The target is a haloacid dehalogenase-like hydrolase from Rubrobacteraceae.

Target sequence: MNVFFDIQGTLVCGGRARPHVREVFETLTREGHRVYLWSSGGRAYANSAAALLGVEDLVLECFSKSSYLPVSVDFVVDDYPDLVAMHGGHTVPFFDGDPEDDGLLAALDAVRKAAANGYSPDG

Starting antibody Fv, numbered sequentially along each chain: VH: EVQLVQSGAEVKKPGESLKISCKGSGYILTNYFIGWVRQMPGKGLEWMGIINFGKGRTRYSPSFQGQVTISADKSITTAYLQWSSLKASDTAMYYCARGTFRNPLEYWGQGTLVTVSS VL: DIVMTQTPLSSPVTLGQPASISCRSSQSLFYKEGVTFLSWLQQRPGQPPRLLIYDVSNRASGVPDRFSGSGAGTDFTLKISRVEAEDVGVYYCMQNLGLTATFGGGTKVEIK

Structure prediction before any mutation:
Amino acid sequence: MNVFFDIQGTLVCGGRARPHVREVFETLTREGHRVYLWSSGGRAYANSAAALLGVEDLVLECFSKSSYLPVSVDFVVDDYPDLVAMHGGHTVPFFDGDPEDDGLLAALDAVRKAAANGYSPDG
Amino acid sequence: EVQLVQSGAEVKKPGESLKISCKGSGYILTNYFIGWVRQMPGKGLEWMGIINFGKGRTRYSPSFQGQVTISADKSITTAYLQWSSLKASDTAMYYCARGTFRNPLEYWGQGTLVTVSS
Amino acid sequence: DIVMTQTPLSSPVTLGQPASISCRSSQSLFYKEGVTFLSWLQQRPGQPPRLLIYDVSNRASGVPDRFSGSGAGTDFTLKISRVEAEDVGVYYCMQNLGLTATFGGGTKVEIK
């Protein structure tokens, strides 16, 4: 699946990374998923966040939420429930900087459940 | 250029059903939302609801929830607005509009005039 | 629902003079990452609405620079620096926070 992650409130709070970002992205990639970032702040902000998180090697591309997308949006991980409801995916609690946060591990489990229900990961 | 072409004007009686259409001409409509907007004669704009065209997922204004159905057929790039039983108060111009997350009503169709009278 | 209150109801202006339209929301339209879900639409007589301004101050493609938007939070303004005959019509503010929308009541701009 093409899995799209929001940035502010989902992967970062200010300059602080949510726990498990790299672990989750590595696991998704190993399991045949494609990882993308997207942001209402734009492509440049999303690229900067991938660098800050140390995951540039795991993210296939960064997008603006307001632009044409050359790939399908299969699964969204976002703290904004209305966007998740309209695309399909998993809503995470807004990340407030808690170093013990496990919201991304729950998102990984949600992707795995969705994949078991009909996704073919030969990519 | 994005183009939305709506079905023609309708003259109906109370109690009749109606389905009007909004056809897009772009190859990327699966990444956009289609919204429906009502404008009663001499009145302002009212948002009715929105559909993620590629996913078929919908959200309705509370005023229109249960009153209309919004749907899409992606094989012919068309969104629909449907009533099961029209009322005289449904007489209005109906617009579809397409957009993205930030601008869900960016490009507008020409409108479909629906007249419901006995 | 977010209520959008628009003033004035009617704005008759002399050609070449400025016009100013105010819009207030019942709650903040700020989302995050510098995004505020406030747009302005123009509806010329007998035409469908068209997007004029999005994200408070960004002009849509093909919109002349005599149109400008400003504001933050709950208070927003559309200005036309020099009104032209083609600017006659009804102007609506719109919010789309939460992938829902509501419109202001409209402001009719006309030449006096």

Every structure and outcome described here is a computed prediction, not a measurement.

The first step changes F to V at heavy-chain position 101 and L to F at light-chain position 97. Relative to the starting design, the predicted interaction is weaker. Valine keeps target K65 and L83 but trades Y80 for W38, while either residue at light-chain 97 only grazes target Y80. Losing the heavy-chain ring may be the cost. The start remains the working design.

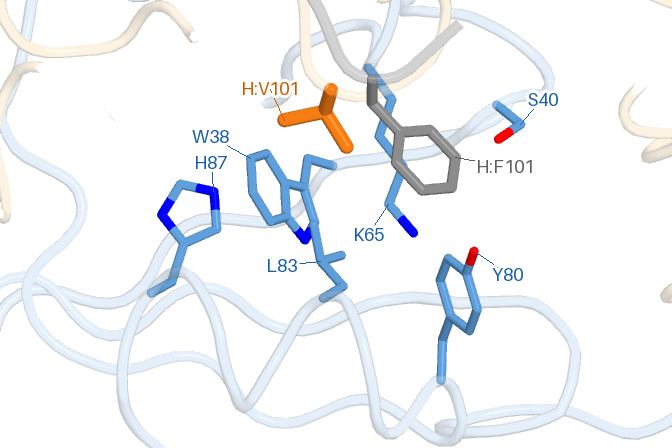
Heavy-chain F to V at position 101 (old side chain gray, new orange), with target W38, K65, Y80 and L83 in blue. Each close-up shows one of several predicted models, with close polar atoms joined by dashes; the description keeps to bonds found in a majority of the models.

With Y to N at light-chain position 31 and E to D at light-chain position 33, the binder is predicted to bind less tightly. Asparagine loses tyrosine's contacts with target S40, K65 and Y80. Aspartate, one methylene shorter than glutamate, loses the hydrogen bonds to target S39, S40 and G41. Both probably lack reach, and neither is kept.

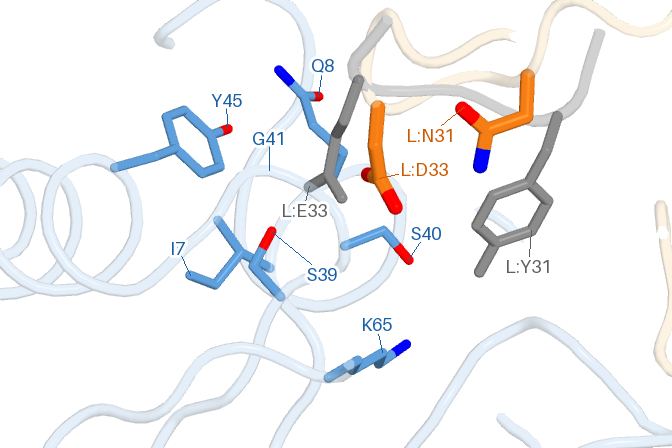
Light-chain Y to N at position 31 and E to D at position 33, with target S39, S40, G41 and K65.

G to R at light-chain position 98 leaves modelled binding about where it was. Arginine forms a salt bridge with target D82, but glycine's backbone hydrogen bond to target Y80 disappears. The two effects may cancel, and glycine stays.

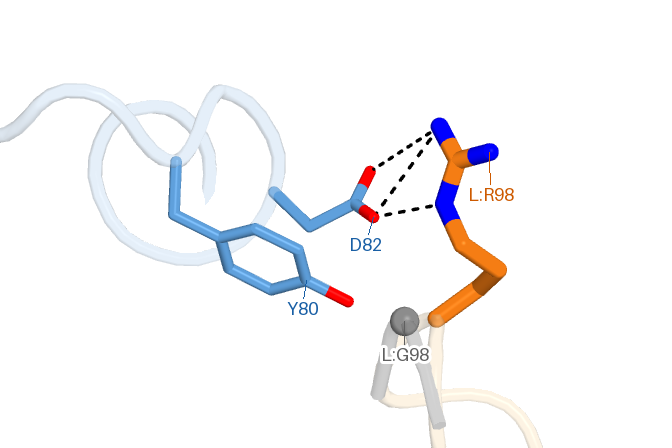
Light-chain G to R at position 98, with target Y80 and D82.

Relative to the working design, G to Y at heavy-chain position 54 with R to T at heavy-chain position 102 strengthens the predicted interaction. The contacts do not readily explain why. Tyrosine only brushes target D122, and threonine gives up arginine's hydrogen bond to the target S40 backbone, although heavy-chain E106 gains one to target Y68. Both edits are carried forward.

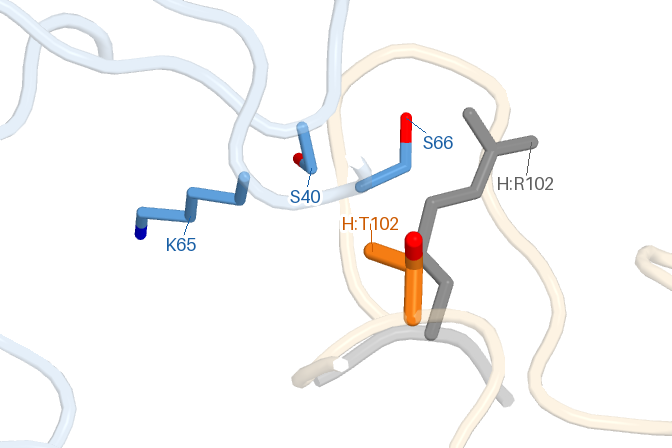
Heavy-chain R to T at position 102, with target S40, K65 and S66.

With L to F at heavy-chain position 105 and G to I at light-chain position 98, the binder is expected to bind about as tightly. Heavy-chain 105 makes no lasting target contact in either form. Isoleucine keeps the backbone hydrogen bond to target Y80 and rests against D82, without evident benefit. Neither edit is kept.

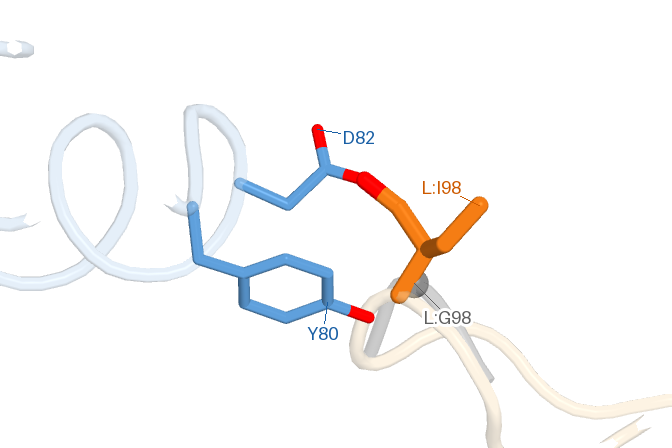
Light-chain G to I at position 98, with target Y80 and D82.

T to P at heavy-chain position 100 and P to L at heavy-chain position 104 leave computed binding essentially unchanged. The new proline lies against target S66 and Y68, as threonine does, but loses the hydrogen bond to the S66 backbone. Heavy-chain 104 stays out of steady contact. The pair is set aside.

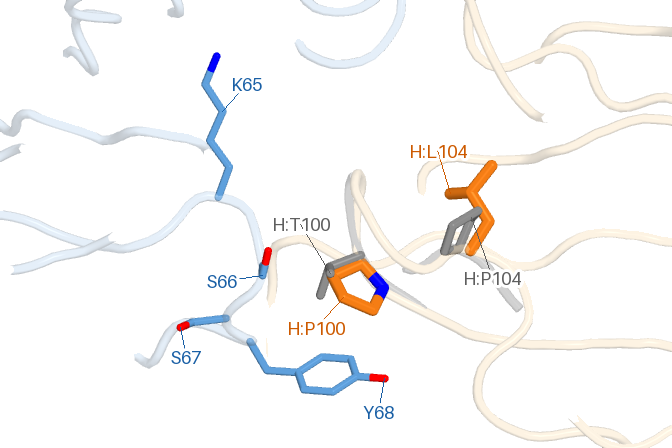
Heavy-chain T to P at position 100 and P to L at position 104, with target K65 through Y68.

L to S at heavy-chain position 29, together with G to I at light-chain position 98, weakens the predicted interaction. Serine keeps target Y68 and adds a hydrogen bond to the L69 backbone, but neighbouring heavy-chain T30 loses its backbone pairing with that residue. Isoleucine here only skims target Y80 and D82. Its earlier tolerance points toward serine as the cause, without proving it. Both edits are dropped.

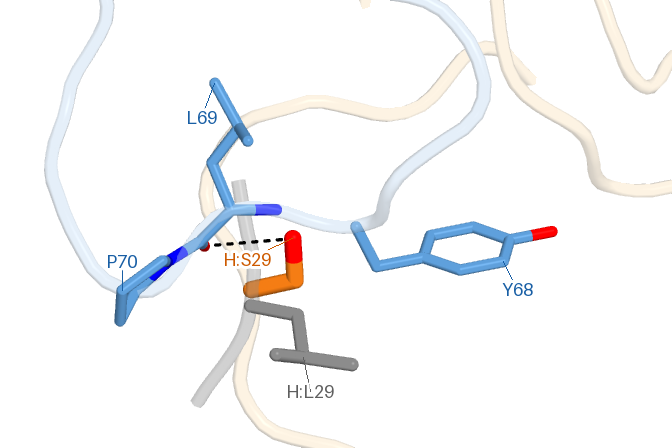
Heavy-chain L to S at position 29, with target Y68, L69 and P70.

With N to V at heavy-chain position 31 and F to L at heavy-chain position 33, the binder is predicted to bind far less tightly. Valine loses asparagine's hydrogen bond to the target S67 backbone and its contact with W38. Leucine scarcely reaches target M86, whereas phenylalanine covers M86 and H87. Heavy-chain T30 also loses hydrogen bonds to target L69 and V71. Either edit could be responsible, and neither is kept.

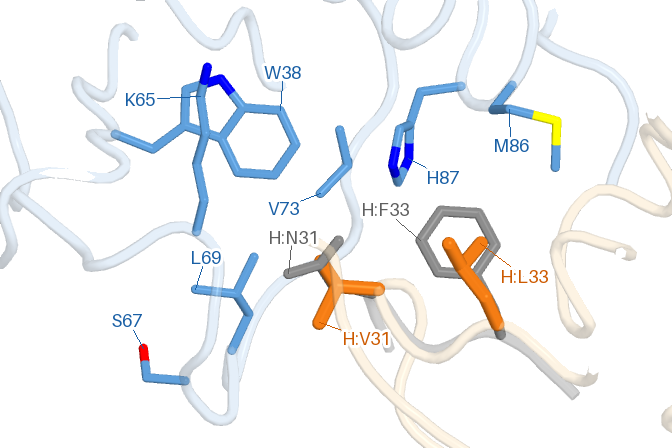
Heavy-chain N to V at position 31 and F to L at position 33, with target W38, S67, L69, M86 and H87.

T to P at heavy-chain position 100, placed alone in the working design, shifts predicted binding favorably. Proline again keeps target S66 and Y68 while forfeiting a hydrogen bond. Now heavy-chain N31 bonds to the target K65 backbone, and heavy-chain T102 settles against target K65 and S66. Proline may stiffen the loop in a useful shape, a benefit apparently cancelled earlier by the edit at heavy-chain 104. This edit joins the working design.

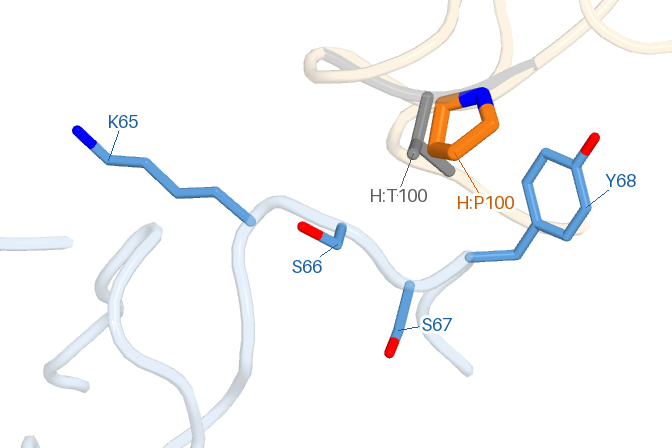
Heavy-chain T to P at position 100, with target K65 through Y68.

Relative to the working design, Y to K at light-chain position 31 makes the modelled interaction weaker. Lysine retains target Y80 but loses S40 and the hydrogen bond to K65. Since asparagine also loses these contacts, the site seems to favor a ring bearing a hydroxyl. Tyrosine stays.

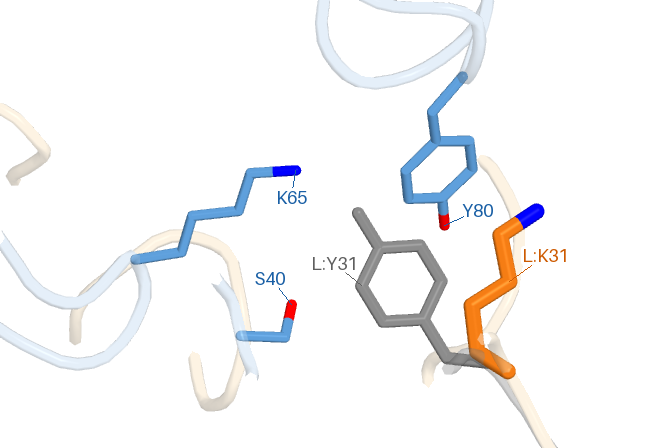
Light-chain Y to K at position 31, with target S40, K65 and Y80.

With L to S at heavy-chain position 29 and G to I at light-chain position 98, now alongside heavy-chain P100, the binder is expected to bind far less tightly. Serine again bonds to target L69 as heavy-chain T30 loses its backbone pairing there, and light-chain 98 loses its bond to target Y80. Heavy-chain N31 and Y54 also part from target W38 and S72, respectively, which may explain the larger penalty. The pair is discarded.

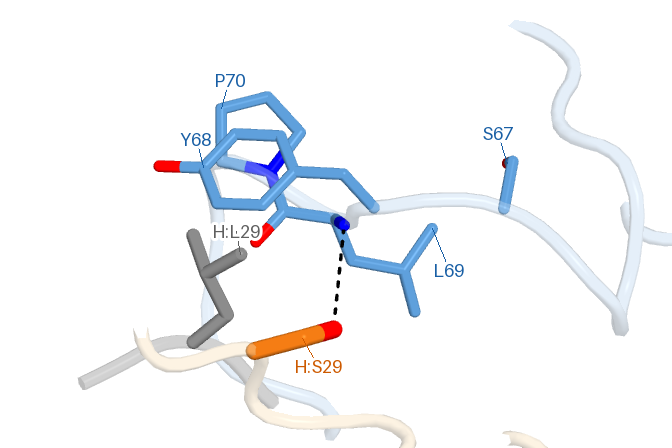
Heavy-chain L to S at position 29, with target S67 through P70.

R to Y at heavy-chain position 98 shifts computed binding unfavorably. Arginine lies against target Y68 and hydrogen-bonds to it, whereas tyrosine finds no stable contact. Heavy-chain Y32 loses target Y68 too, suggesting that the long arginine helps organize this patch. Arginine stays.

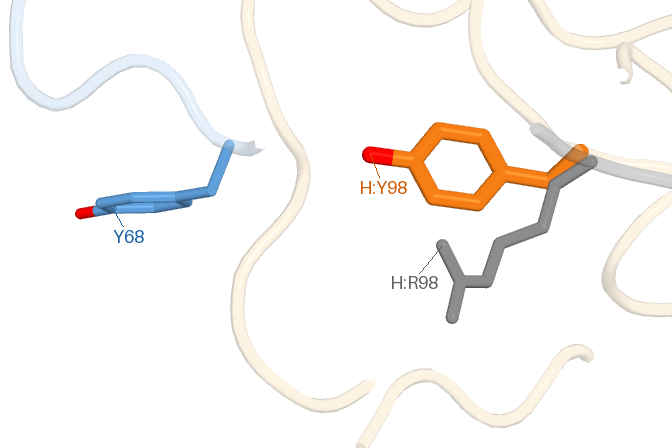
Heavy-chain R to Y at position 98, with target Y68.

F to Y at heavy-chain position 101 with L to H at light-chain position 97 makes the predicted interaction stronger. Tyrosine keeps a ring against target K65 and L83 and gains a hydrogen bond to D82, presumably through its hydroxyl. It leaves target Y80, which histidine now contacts more fully than leucine does. Either gain may outweigh the lost salt bridge between heavy-chain R59 and target D82. Both edits are kept.

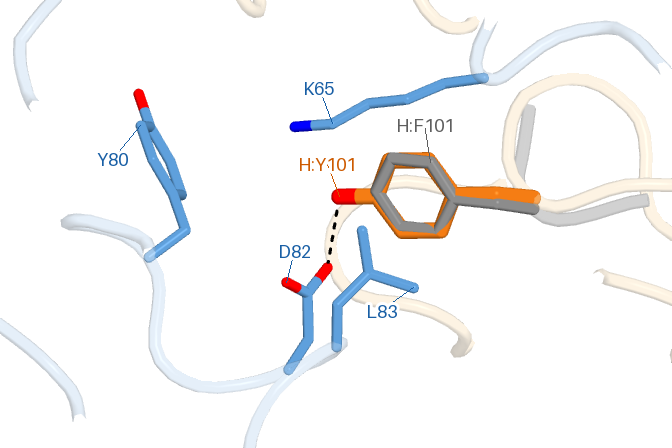
Heavy-chain F to Y at position 101, with target K65, Y80, D82 and L83.

With T to N at heavy-chain position 30, the binder is predicted to bind about as tightly. Asparagine preserves the backbone pairing with target L69, the hydrogen bond to V71 and the contact with S72, so either small polar residue seems to fit. Threonine stays.

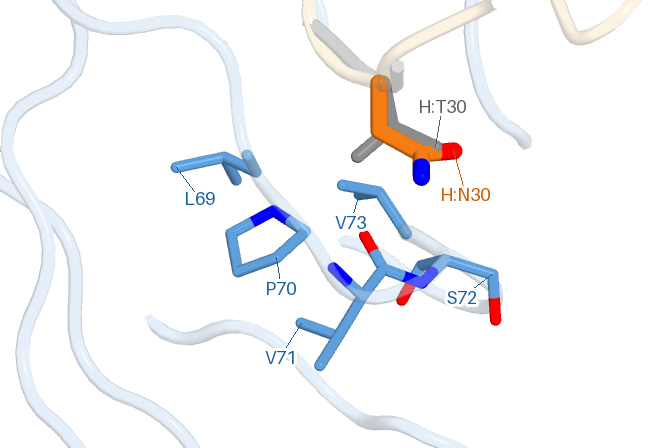
Heavy-chain T to N at position 30, with target L69, V71 and S72.

The best design carries heavy-chain Y54, P100, Y101 and T102 with light-chain H97. It is predicted to bind far better than the start, through a confidently modelled interface.

Final sequence: VH: EVQLVQSGAEVKKPGESLKISCKGSGYILTNYFIGWVRQMPGKGLEWMGIINFYKGRTRYSPSFQGQVTISADKSITTAYLQWSSLKASDTAMYYCARGPYTNPLEYWGQGTLVTVSS VL: DIVMTQTPLSSPVTLGQPASISCRSSQSLFYKEGVTFLSWLQQRPGQPPRLLIYDVSNRASGVPDRFSGSGAGTDFTLKISRVEAEDVGVYYCMQNHGLTATFGGGTKVEIK

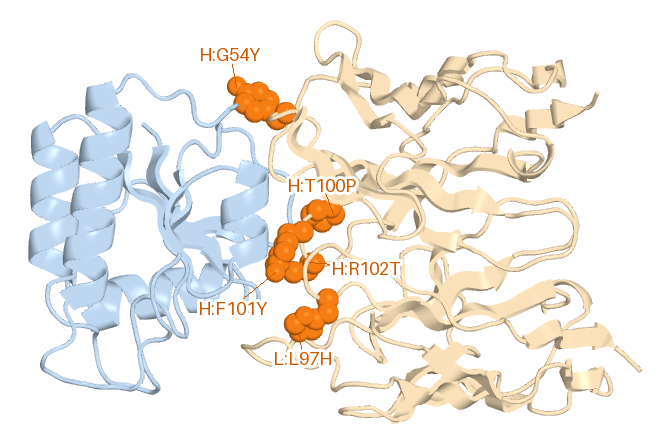
The final complex, with the target pale blue, the binder pale orange and side chains that differ from the start as orange spheres.

The predictions favor a binder that holds the target loop from K65 to S72. On the heavy chain, this means leucine at 29, a small polar residue at 30, asparagine at 31, arginine at 98 and proline at 100. Against target Y80 to M86, they favor rings: heavy-chain F33 and Y101, and light-chain H97. Around target S40, they favor the reach and hydrogen bonding of light-chain Y31 and E33. Heavy-chain Y54 and T102 are favored as a pair. Single edits support heavy-chain R98 and P100 and light-chain Y31; most other preferences are inferred from paired edits.

The predictions argue against shrinking the contacting rings, shortening side chains that reach hydrogen-bond partners, or disturbing the backbone pairing of heavy-chain 30 with target L69. Added bulk at light-chain 98 brings no predicted gain, even when it creates a new contact.